Student: The site on this target, the cell division protein FtsZ from Bacteroidaceae, features a tryptophan on a strand, with a helical stretch nearby. The binder is a nanobody.

The target sequence: MEDYGYLVNEHEIECFSHSSSTDELVIRVKEVLDKLGEDLLNSSIDFERFVMIIEYNSQNELMMNEMNPIHEFIVKFVKDKKMCWGLSQHDDIEGVKITLVASK

The starting nanobody: QVQLVESGGALVQPGGSLRLSCAASGRTSSIIAMRWYRQAPGKEREWVAYIYFGNDYTLYEDSVKGRFTISRDDARNTVYLQMNSLKPEDTAVYYCAADARRGGFYFPYWGQGTQVTVSS

In silico complex, binder last:
């Protein structure tokens, strides 16, 4: 993983990642986002930029109603700061994994 | 690219109603959700309402529930915020934002805002 901090010495970058393998699809994204929220609350860094990558098992595709927890996370933790997010389908994971890369 | 233009802000009396519009242009088929925010003088911008285009699921901030309704008109690429029973504390600049796909990611796009003033 290339470190942008090497190119810009003032950047602070944190990478948080959590997974859930619960059978209840609506809950799996919420469970992971709650853990990511705890990571942000425990950090001393006031992040200003976020990238969220959502990886899910191809056998249990994300449903439309699973997008609502992403909005709730944005409202609570990202607010009106910069963010982008993406979805990636995988055969080799169980359930869902969400990685949040945050920087100043 | 997506451009958003808010309109419909006005001066209204307490108890009145107002409908805001957010017209989208550009790559509007890439939009998956739209949100309303507001910013009162001296305060942080706060979220007001949300609509997800996939299933028209809506969500509201607690102080506006039952008074405000977000809706969409796909044919006009427009999202509305119907505001009823307006109170002085609803005075703010109202912004719309859209989540739109570009490549493999969703990005937020913002409008410029429209002023709502609730005063006698």
């Amino acid at each position: 993983m290339e470190d942008y901090g090497y190119l810009v010495n003032e950047h602070e970058i944190e990478c948080f990642s959590h997974s859930s393998s619960t059978d209840e699809l609506v809950i799996r994204v919420k469970e992971v986002l709650d853990k990511l929220g705890e990571d942000l609350l425990n950090s001393s860094i006031d992040f200003e930029r976020f990238v969220m990558i959502i990886e899910y098992n191809s056998q249990n595709e994300l449903m439309m109603n699973e997008m609502n927890p992403i909005h709730e996370f944005i409202v609570k933790f990202v607010k009106d700061k910069k963010m982008c997010w993406g979805l990636s389908q995988h055969d080799d994971i169980e359930g869902v994994k969400i990685t949040l890369v945050a920087s100043k | 690219q997506v451009q958003l233009v808010e309109s419909g802000g006005a001066l209204v009396q307490p108890g009145g109603s107002l409908r805001l519009s957010c017209a989208a242009s550009g790559r509007t088929s890439s939009i998956i959700a739209m949100r309303w925010y507001r910013q009162a003088p001296g305060k942080e911008r706060e979220w007001v309402a949300y609509i997800y285009f996939g299933n028209d699921y809506t969500l509201y901030e607690d102080s506006v529930k039952g008074r405000f309704t977000i809706s969409r008109d796909d044919a006009r690429n427009t999202v509305y915020l119907q505001m009823n029973s307006l109170k002085p504390e609803d005075t703010a600049v109202y912004y719309c934002a859209a989540d739109a796909r570009r490549g493999g990611f969703y990005f937020p796009y913002w409008g410029q805002g429209t002023q709502v003033t609730v005063s006698s």

How do they meet?

Tutor: Every structure and binding outcome here comes from prediction rather than measurement. With each chain numbered sequentially, not by an antibody scheme, that tryptophan is Trp85. The binder's CDR3 lies along its strand, CDR2 meets the target's helical residues around His71, and the framework reaches target Val75 and Asp80. We'll call the best design so far the parent sequence.

Student: Suppose someone changes the binder's phenylalanine 105 to arginine. Is that an upgrade for binding?

Tutor: No, a large predicted downgrade. In CDR3, Phe105 rests against target Ile53, Cys84, Trp85 and Gly86, whereas the arginine variant has no reliable pose. A charge probably suits this largely nonpolar patch poorly.

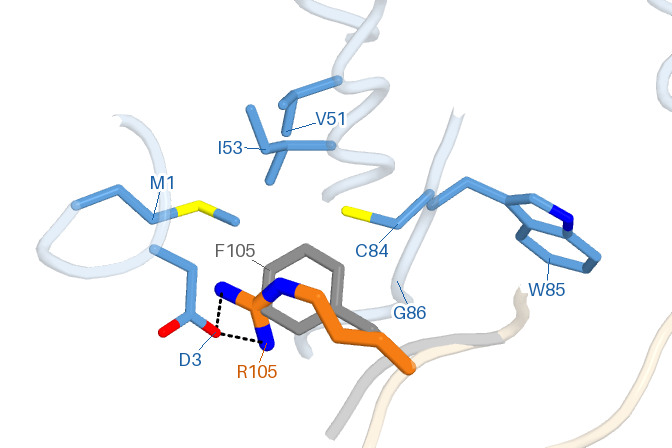
Phenylalanine 105 (gray) to arginine (orange), with target residues including Ile53, Cys84 and Trp85 in blue. These views use one predicted model apiece and draw its polar contacts as dashes; the text goes by what most predictions agree on, which may be fewer bonds.

Student: Where does asparagine 55 to leucine, plus glycine 104 to tyrosine, land relative to the parent sequence?

Tutor: Far below it in the predictions. Asn55 in CDR2 only grazes target Met64, and Gly104 in CDR3 skims target Trp85 through Leu87. The variant can't be placed with confidence, and neither change can be blamed alone.

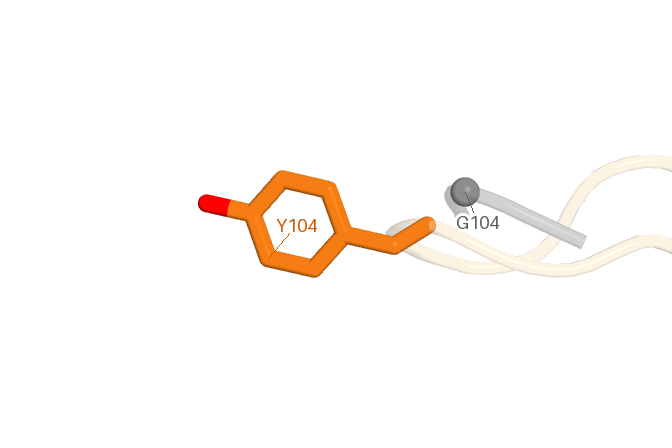
Glycine 104 to tyrosine, with no target residue near enough to draw.

Student: Would glycine 104 to asparagine bind less well?

Tutor: No, it is predicted to bind better, and it becomes the parent sequence. Asparagine brushes target Trp85, Gly86 and Leu87 just as glycine does, so the contacts don't explain the gain.

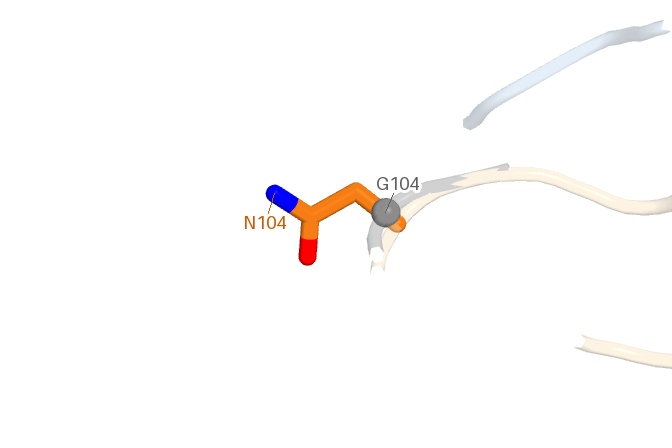
Glycine 104 to asparagine, with no target residue within drawing range.

Student: Is alanine 33 to valine an upgrade?

Tutor: Yes, a computed upgrade, and it carries forward. Either side chain at this CDR1 position only grazes target His71, but binder Asp99 gains a hydrogen bond to target Trp85. The branched valine may help by settling the neighboring loops.

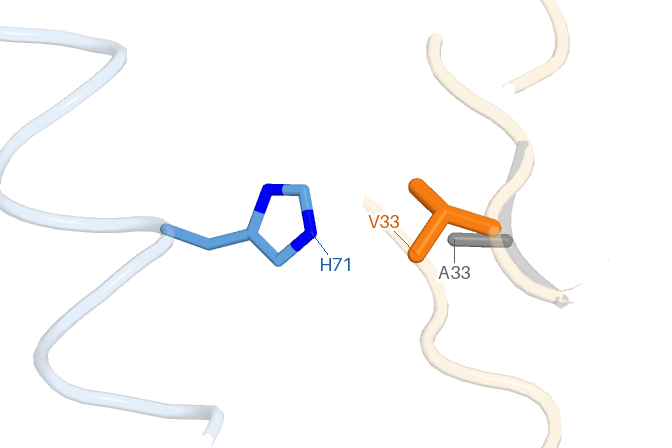
Alanine 33 to valine beside target His71, with the old binder laid onto the new pose.

Student: Where does glycine 54 to threonine land?

Tutor: Below the parent sequence, by prediction. This CDR2 position loses its faint contact with target Met64, and the pose shifts. Some new packing appears, but binder Tyr37 lets go of target Lys79 and Asp80, and binder Arg45 loses its salt bridge to that aspartate. The loop may need glycine's flexibility.

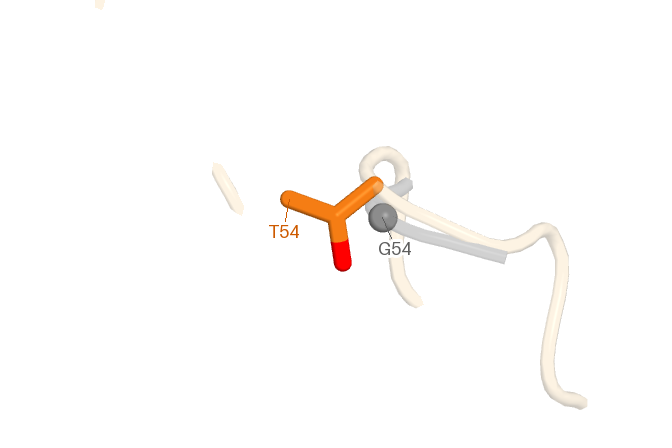
Glycine 54 to threonine, with the old binder laid onto the new pose and no target residue close enough to show.

Student: Would asparagine 55 to phenylalanine bind less well?

Tutor: Yes, far less well, as modelled. Asn55 lightly touches target Met64, Asn65 and Asn68, and with phenylalanine no dependable pose emerges. Both variants with a hydrophobic residue here fare badly, suggesting a preference for something small and polar.

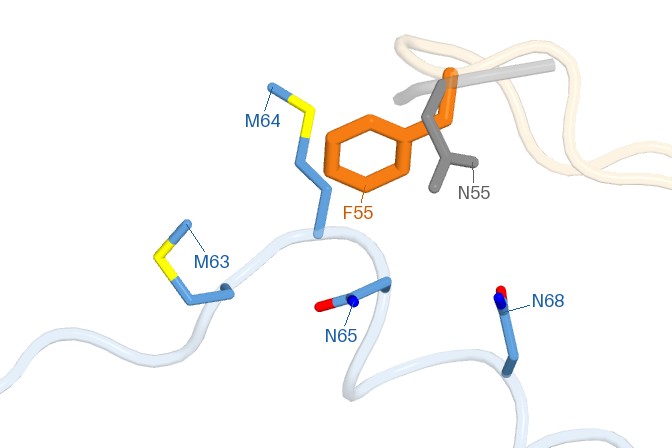
Asparagine 55 to phenylalanine, laid onto the earlier design's pose near target Met64, Asn65 and Asn68.

Student: Suppose we change tyrosine 52 to leucine and tyrosine 106 to phenylalanine. An upgrade?

Tutor: Yes, a predicted upgrade, and both are kept. In CDR2, position 52 moves from target Met64 and Met67 to Asn68 and His71. In CDR3, Phe106 retains the packing and backbone hydrogen bond with target Trp85 and also reaches Leu87. Binder Asn104 gains a backbone hydrogen bond with that leucine and binder Pro108 settles against target Met83, though binder Tyr57 loses its hydrogen bond to target Glu72. This variant can't divide the credit between the changes.

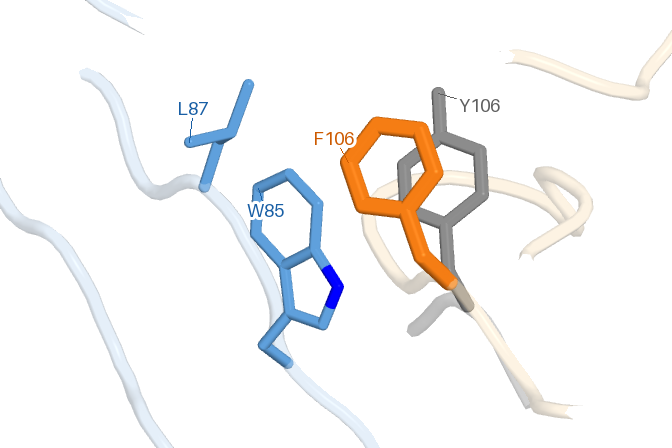
Tyrosine 106 to phenylalanine, with target Trp85 and Leu87.

Student: Where does phenylalanine 105 to tryptophan land?

Tutor: Above the parent sequence in the predictions, so it takes over. Tryptophan keeps the contacts with target Ile53, Cys84, Trp85 and Gly86 and extends to Val51, while binder Tyr57 comes off target Asn68. The larger ring plausibly covers the nonpolar strand surface more fully.

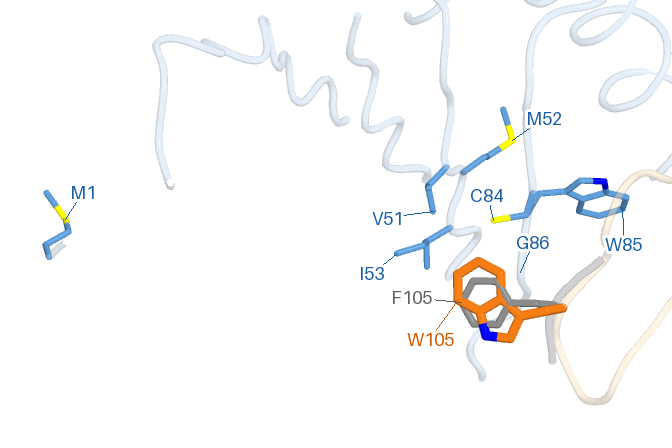
Phenylalanine 105 to tryptophan, with target residues including Val51, Ile53 and Trp85.

Student: Would tryptophan 105 to isoleucine bind less well?

Tutor: Yes, it is expected to bind far less well. Isoleucine gives up the whole strand patch and leans on target Tyr4 instead. Being hydrophobic seems insufficient here without a broad, flat ring.

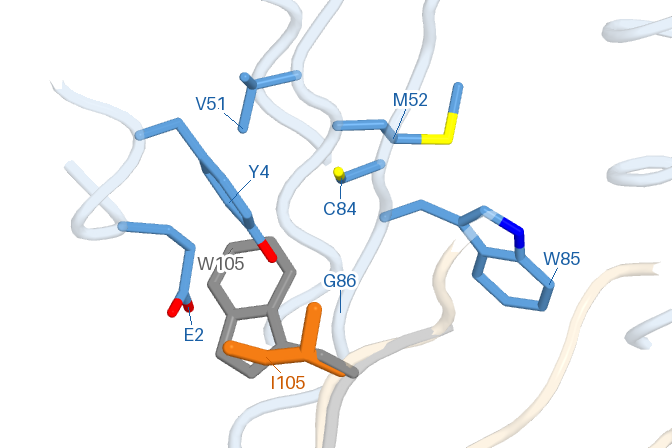
Tryptophan 105 to isoleucine, with target residues including Tyr4, Val51 and Trp85.

Student: Would valine 33 to asparagine be an upgrade?

Tutor: No, a steep computed downgrade. In the current parent sequence Val33 sits against target His71, while asparagine makes no lasting contact. Binder Ile32 and Leu52 also lose that histidine, and binder Tyr50 loses target Val75, so valine may support a whole nonpolar cluster.

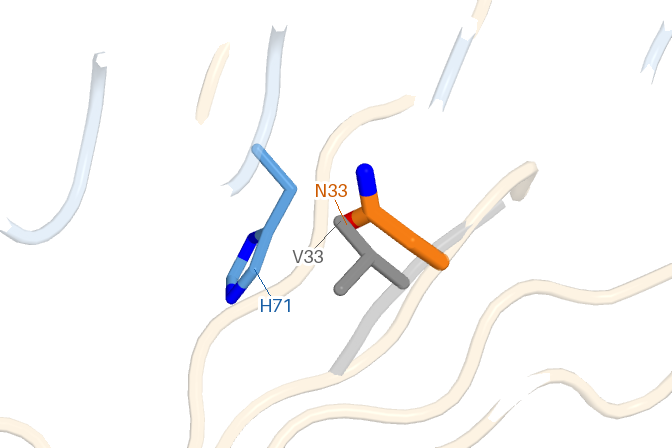
Valine 33 to asparagine, with target His71.

Student: Where does changing asparagine 104 back to glycine land?

Tutor: Below the parent sequence, as modelled. The backbone hydrogen bond with target Leu87 gives way to a glancing touch, despite new contacts elsewhere. Since that bond uses main-chain atoms, asparagine may help by making the loop less floppy than glycine does.

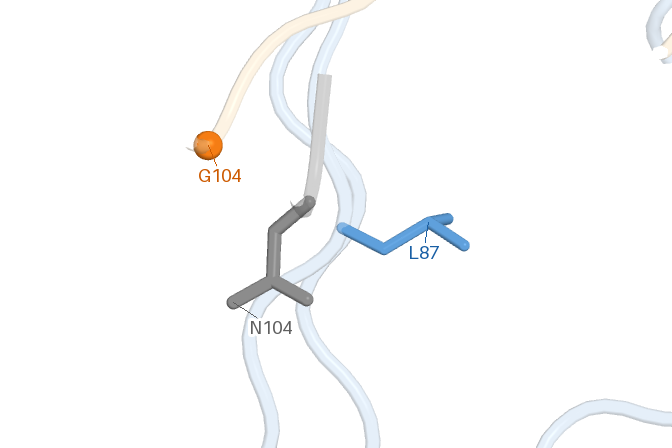
Asparagine 104 to glycine, with target Leu87.

Student: Would proline 108 to leucine bind less well?

Tutor: Yes, far less well, by prediction. Both residues contact target Met83 from CDR3, but with leucine, binder Tyr37 loses its hydrogen bond to the target's Lys79 backbone and its contact with Asp80. Proline's rigid ring may keep the loop and framework aligned.

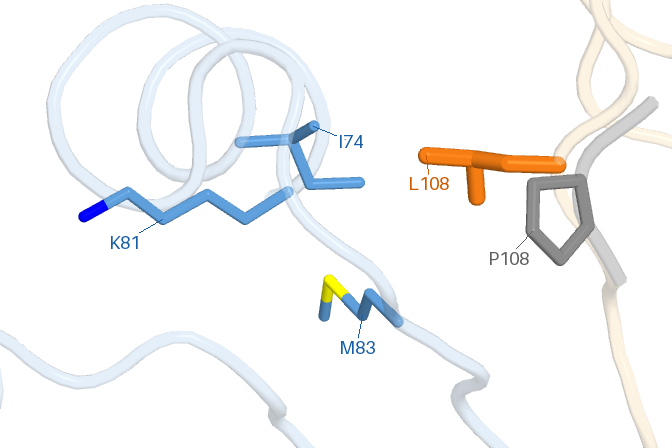
Proline 108 to leucine, with target Ile74, Lys81 and Met83.

Student: Suppose someone changes isoleucine 32 to aspartate. Is that an upgrade?

Tutor: No, more of a wash in the predictions, so isoleucine stays. This CDR1 position trades packing against target His71 and Trp85 for a hydrogen bond to His71. Binder Arg35 also bonds to that histidine, and binder Tyr50 to the target's Glu72 backbone. The polar gains apparently offset the lost packing.

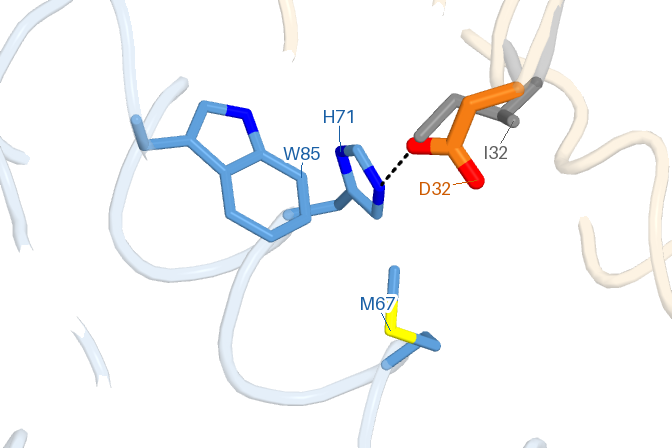
Isoleucine 32 to aspartate, with target Met67, His71 and Trp85.

Student: Where does asparagine 104 to isoleucine land?

Tutor: It is computed to fall far below the parent sequence. The backbone bond with target Leu87 survives, and CDR2 even gains contacts, though binder Ile32 slips off target His71. The contacts don't account for so large a drop. Perhaps a branched, nonpolar side chain fits this part of the loop poorly.

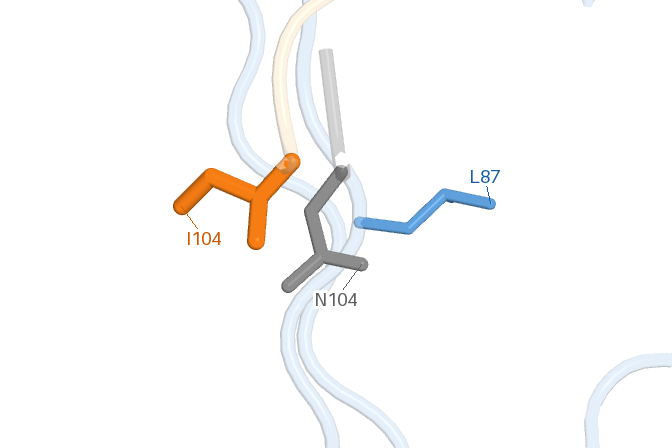
Asparagine 104 to isoleucine, with target Leu87.

Student: Would changing leucine 52 back to tyrosine weaken binding?

Tutor: Yes, predicted binding is much weaker. Tyrosine leaves target His71 for Met64 and Met67. Binder Arg35 picks up the histidine, but binder Ile32 and Val33 lose it, and Ile32 also loses target Trp85. This isolates leucine's value, which may lie in being compact enough to share His71 with CDR1.

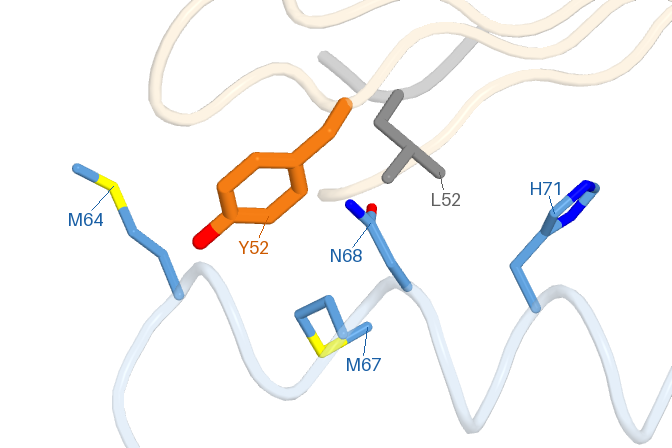
Leucine 52 to tyrosine, with target Met64, Met67, Asn68 and His71.

Student: Is phenylalanine 107 to serine an upgrade?

Tutor: No, a large modelled downgrade. This CDR3 ring lies against target Cys84, which serine hardly reaches, and binder Asp99 loses its hydrogen bond to target Trp85. The ring probably both covers the strand and braces the loop.

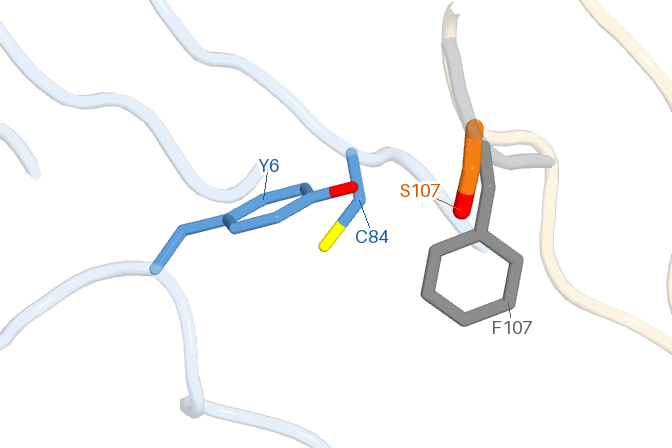
Phenylalanine 107 to serine, with target Tyr6 and Cys84.

Student: Where does tyrosine 50 to arginine land?

Tutor: Far below the parent sequence, the predictions say. Tyr50 in CDR2 rests on target His71 and Val75, whereas arginine only skims Met64, Asn65 and Asn68. The pose shifts, and binder Arg35 engages the histidine as binder Ile32 and Val33 leave it. A flexible, charged chain seems a poor substitute for a ring on this helix.

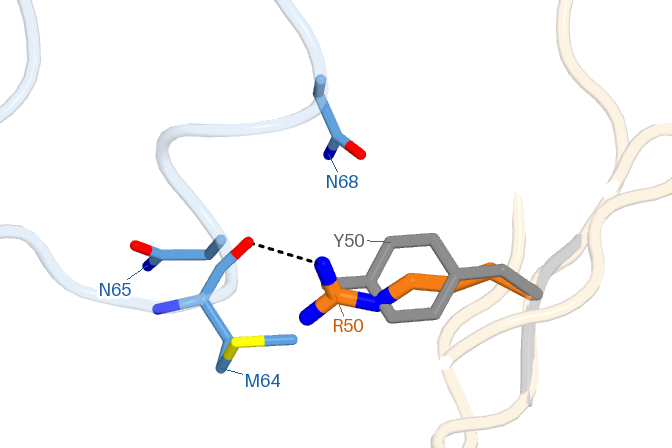
Tyrosine 50 to arginine near target Met64, Asn65 and Asn68, with the old binder laid onto the new pose.

Student: Would valine 33 to asparagine, together with tyrosine 50 to valine, bind less well?

Tutor: Yes, it is expected to bind far less well. Asn33 now touches and hydrogen-bonds to target His71, but Val50 holds neither that residue nor target Val75. Binder Ile32 also loses the histidine, and binder Asp99 its bond to target Trp85. Asn33 fares badly even alone, so Val50's share is unclear.

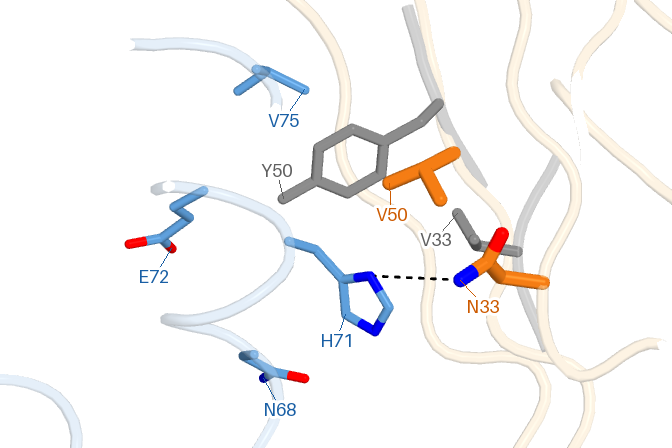
Tyrosine 50 to valine and valine 33 to asparagine, with target Asn68, His71, Glu72 and Val75.

Student: Suppose we change valine 33 to phenylalanine and phenylalanine 107 to tryptophan. An upgrade?

Tutor: No, a predicted downgrade. Phe33 adds target Trp85 to its His71 contact, and Trp107 reaches beyond target Cys84 to Asp3, Tyr6 and Leu7. However, binder Ile32 loses target His71 and Trp85, and binder Tyr37 its bond to target Lys79. The extra bulk may displace neighbors, though either change could be responsible.

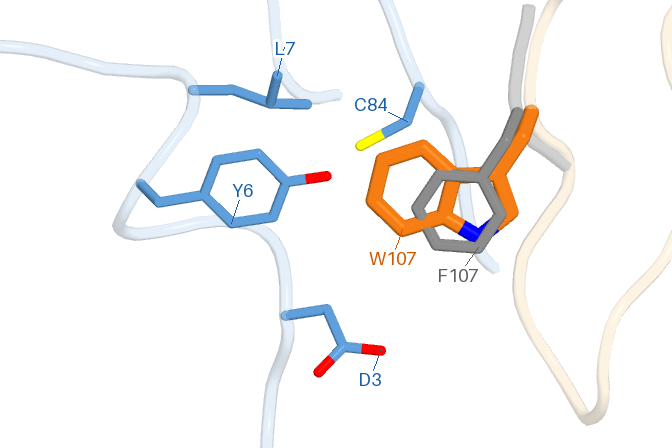
Phenylalanine 107 to tryptophan, with target Asp3, Tyr6, Leu7 and Cys84.

Student: Which design comes out best overall?

Tutor: The one combining alanine 33 to valine, tyrosine 52 to leucine, glycine 104 to asparagine, phenylalanine 105 to tryptophan and tyrosine 106 to phenylalanine. It is predicted to bind far better than the start, with a confidently modelled interface.

Its sequence: QVQLVESGGALVQPGGSLRLSCAASGRTSSIIVMRWYRQAPGKEREWVAYILFGNDYTLYEDSVKGRFTISRDDARNTVYLQMNSLKPEDTAVYYCAADARRGNWFFPYWGQGTQVTVSS

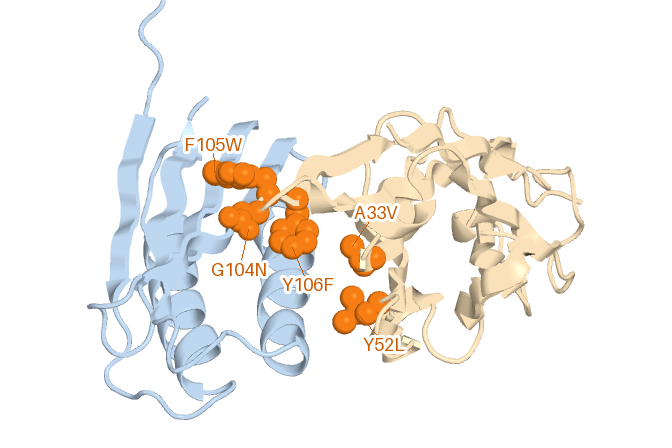
The whole final complex, with the target pale blue, the binder pale orange and the side chains that differ from the start as orange spheres.

Student: So what does this target want from a binder?

Tutor: Along the target's strands, the predictions favor a CDR3 that pairs backbone to backbone, binder Asn104 with target Leu87 and binder Phe106 with target Trp85. They favor a broad aromatic at binder position 105, with tryptophan the best of those tried, followed by a ring at 107 over target Cys84 and proline at 108 beside target Met83. Whether phenylalanine beats tyrosine at 106 remains open, since that change never appears alone.

On the helix, they favor the binder's compact, nonpolar Val33 and Leu52 around target His71, with binder Tyr50 spanning that histidine and target Val75. Binder position 32 accepts either isoleucine or aspartate. At the target's Lys79 and Asp80 loop, they favor keeping the hydrogen bond from framework Tyr37 and the salt bridge from framework Arg45.

In the binder, they disfavor arginine in place of the rings at 50 and 105, smaller nonaromatic residues at 105 and 107, asparagine at 33 and tyrosine at 52. They also favor leaving Gly54 alone and keeping bulky hydrophobic residues away from 55 and 104, where side chains that do little packing still appear to matter.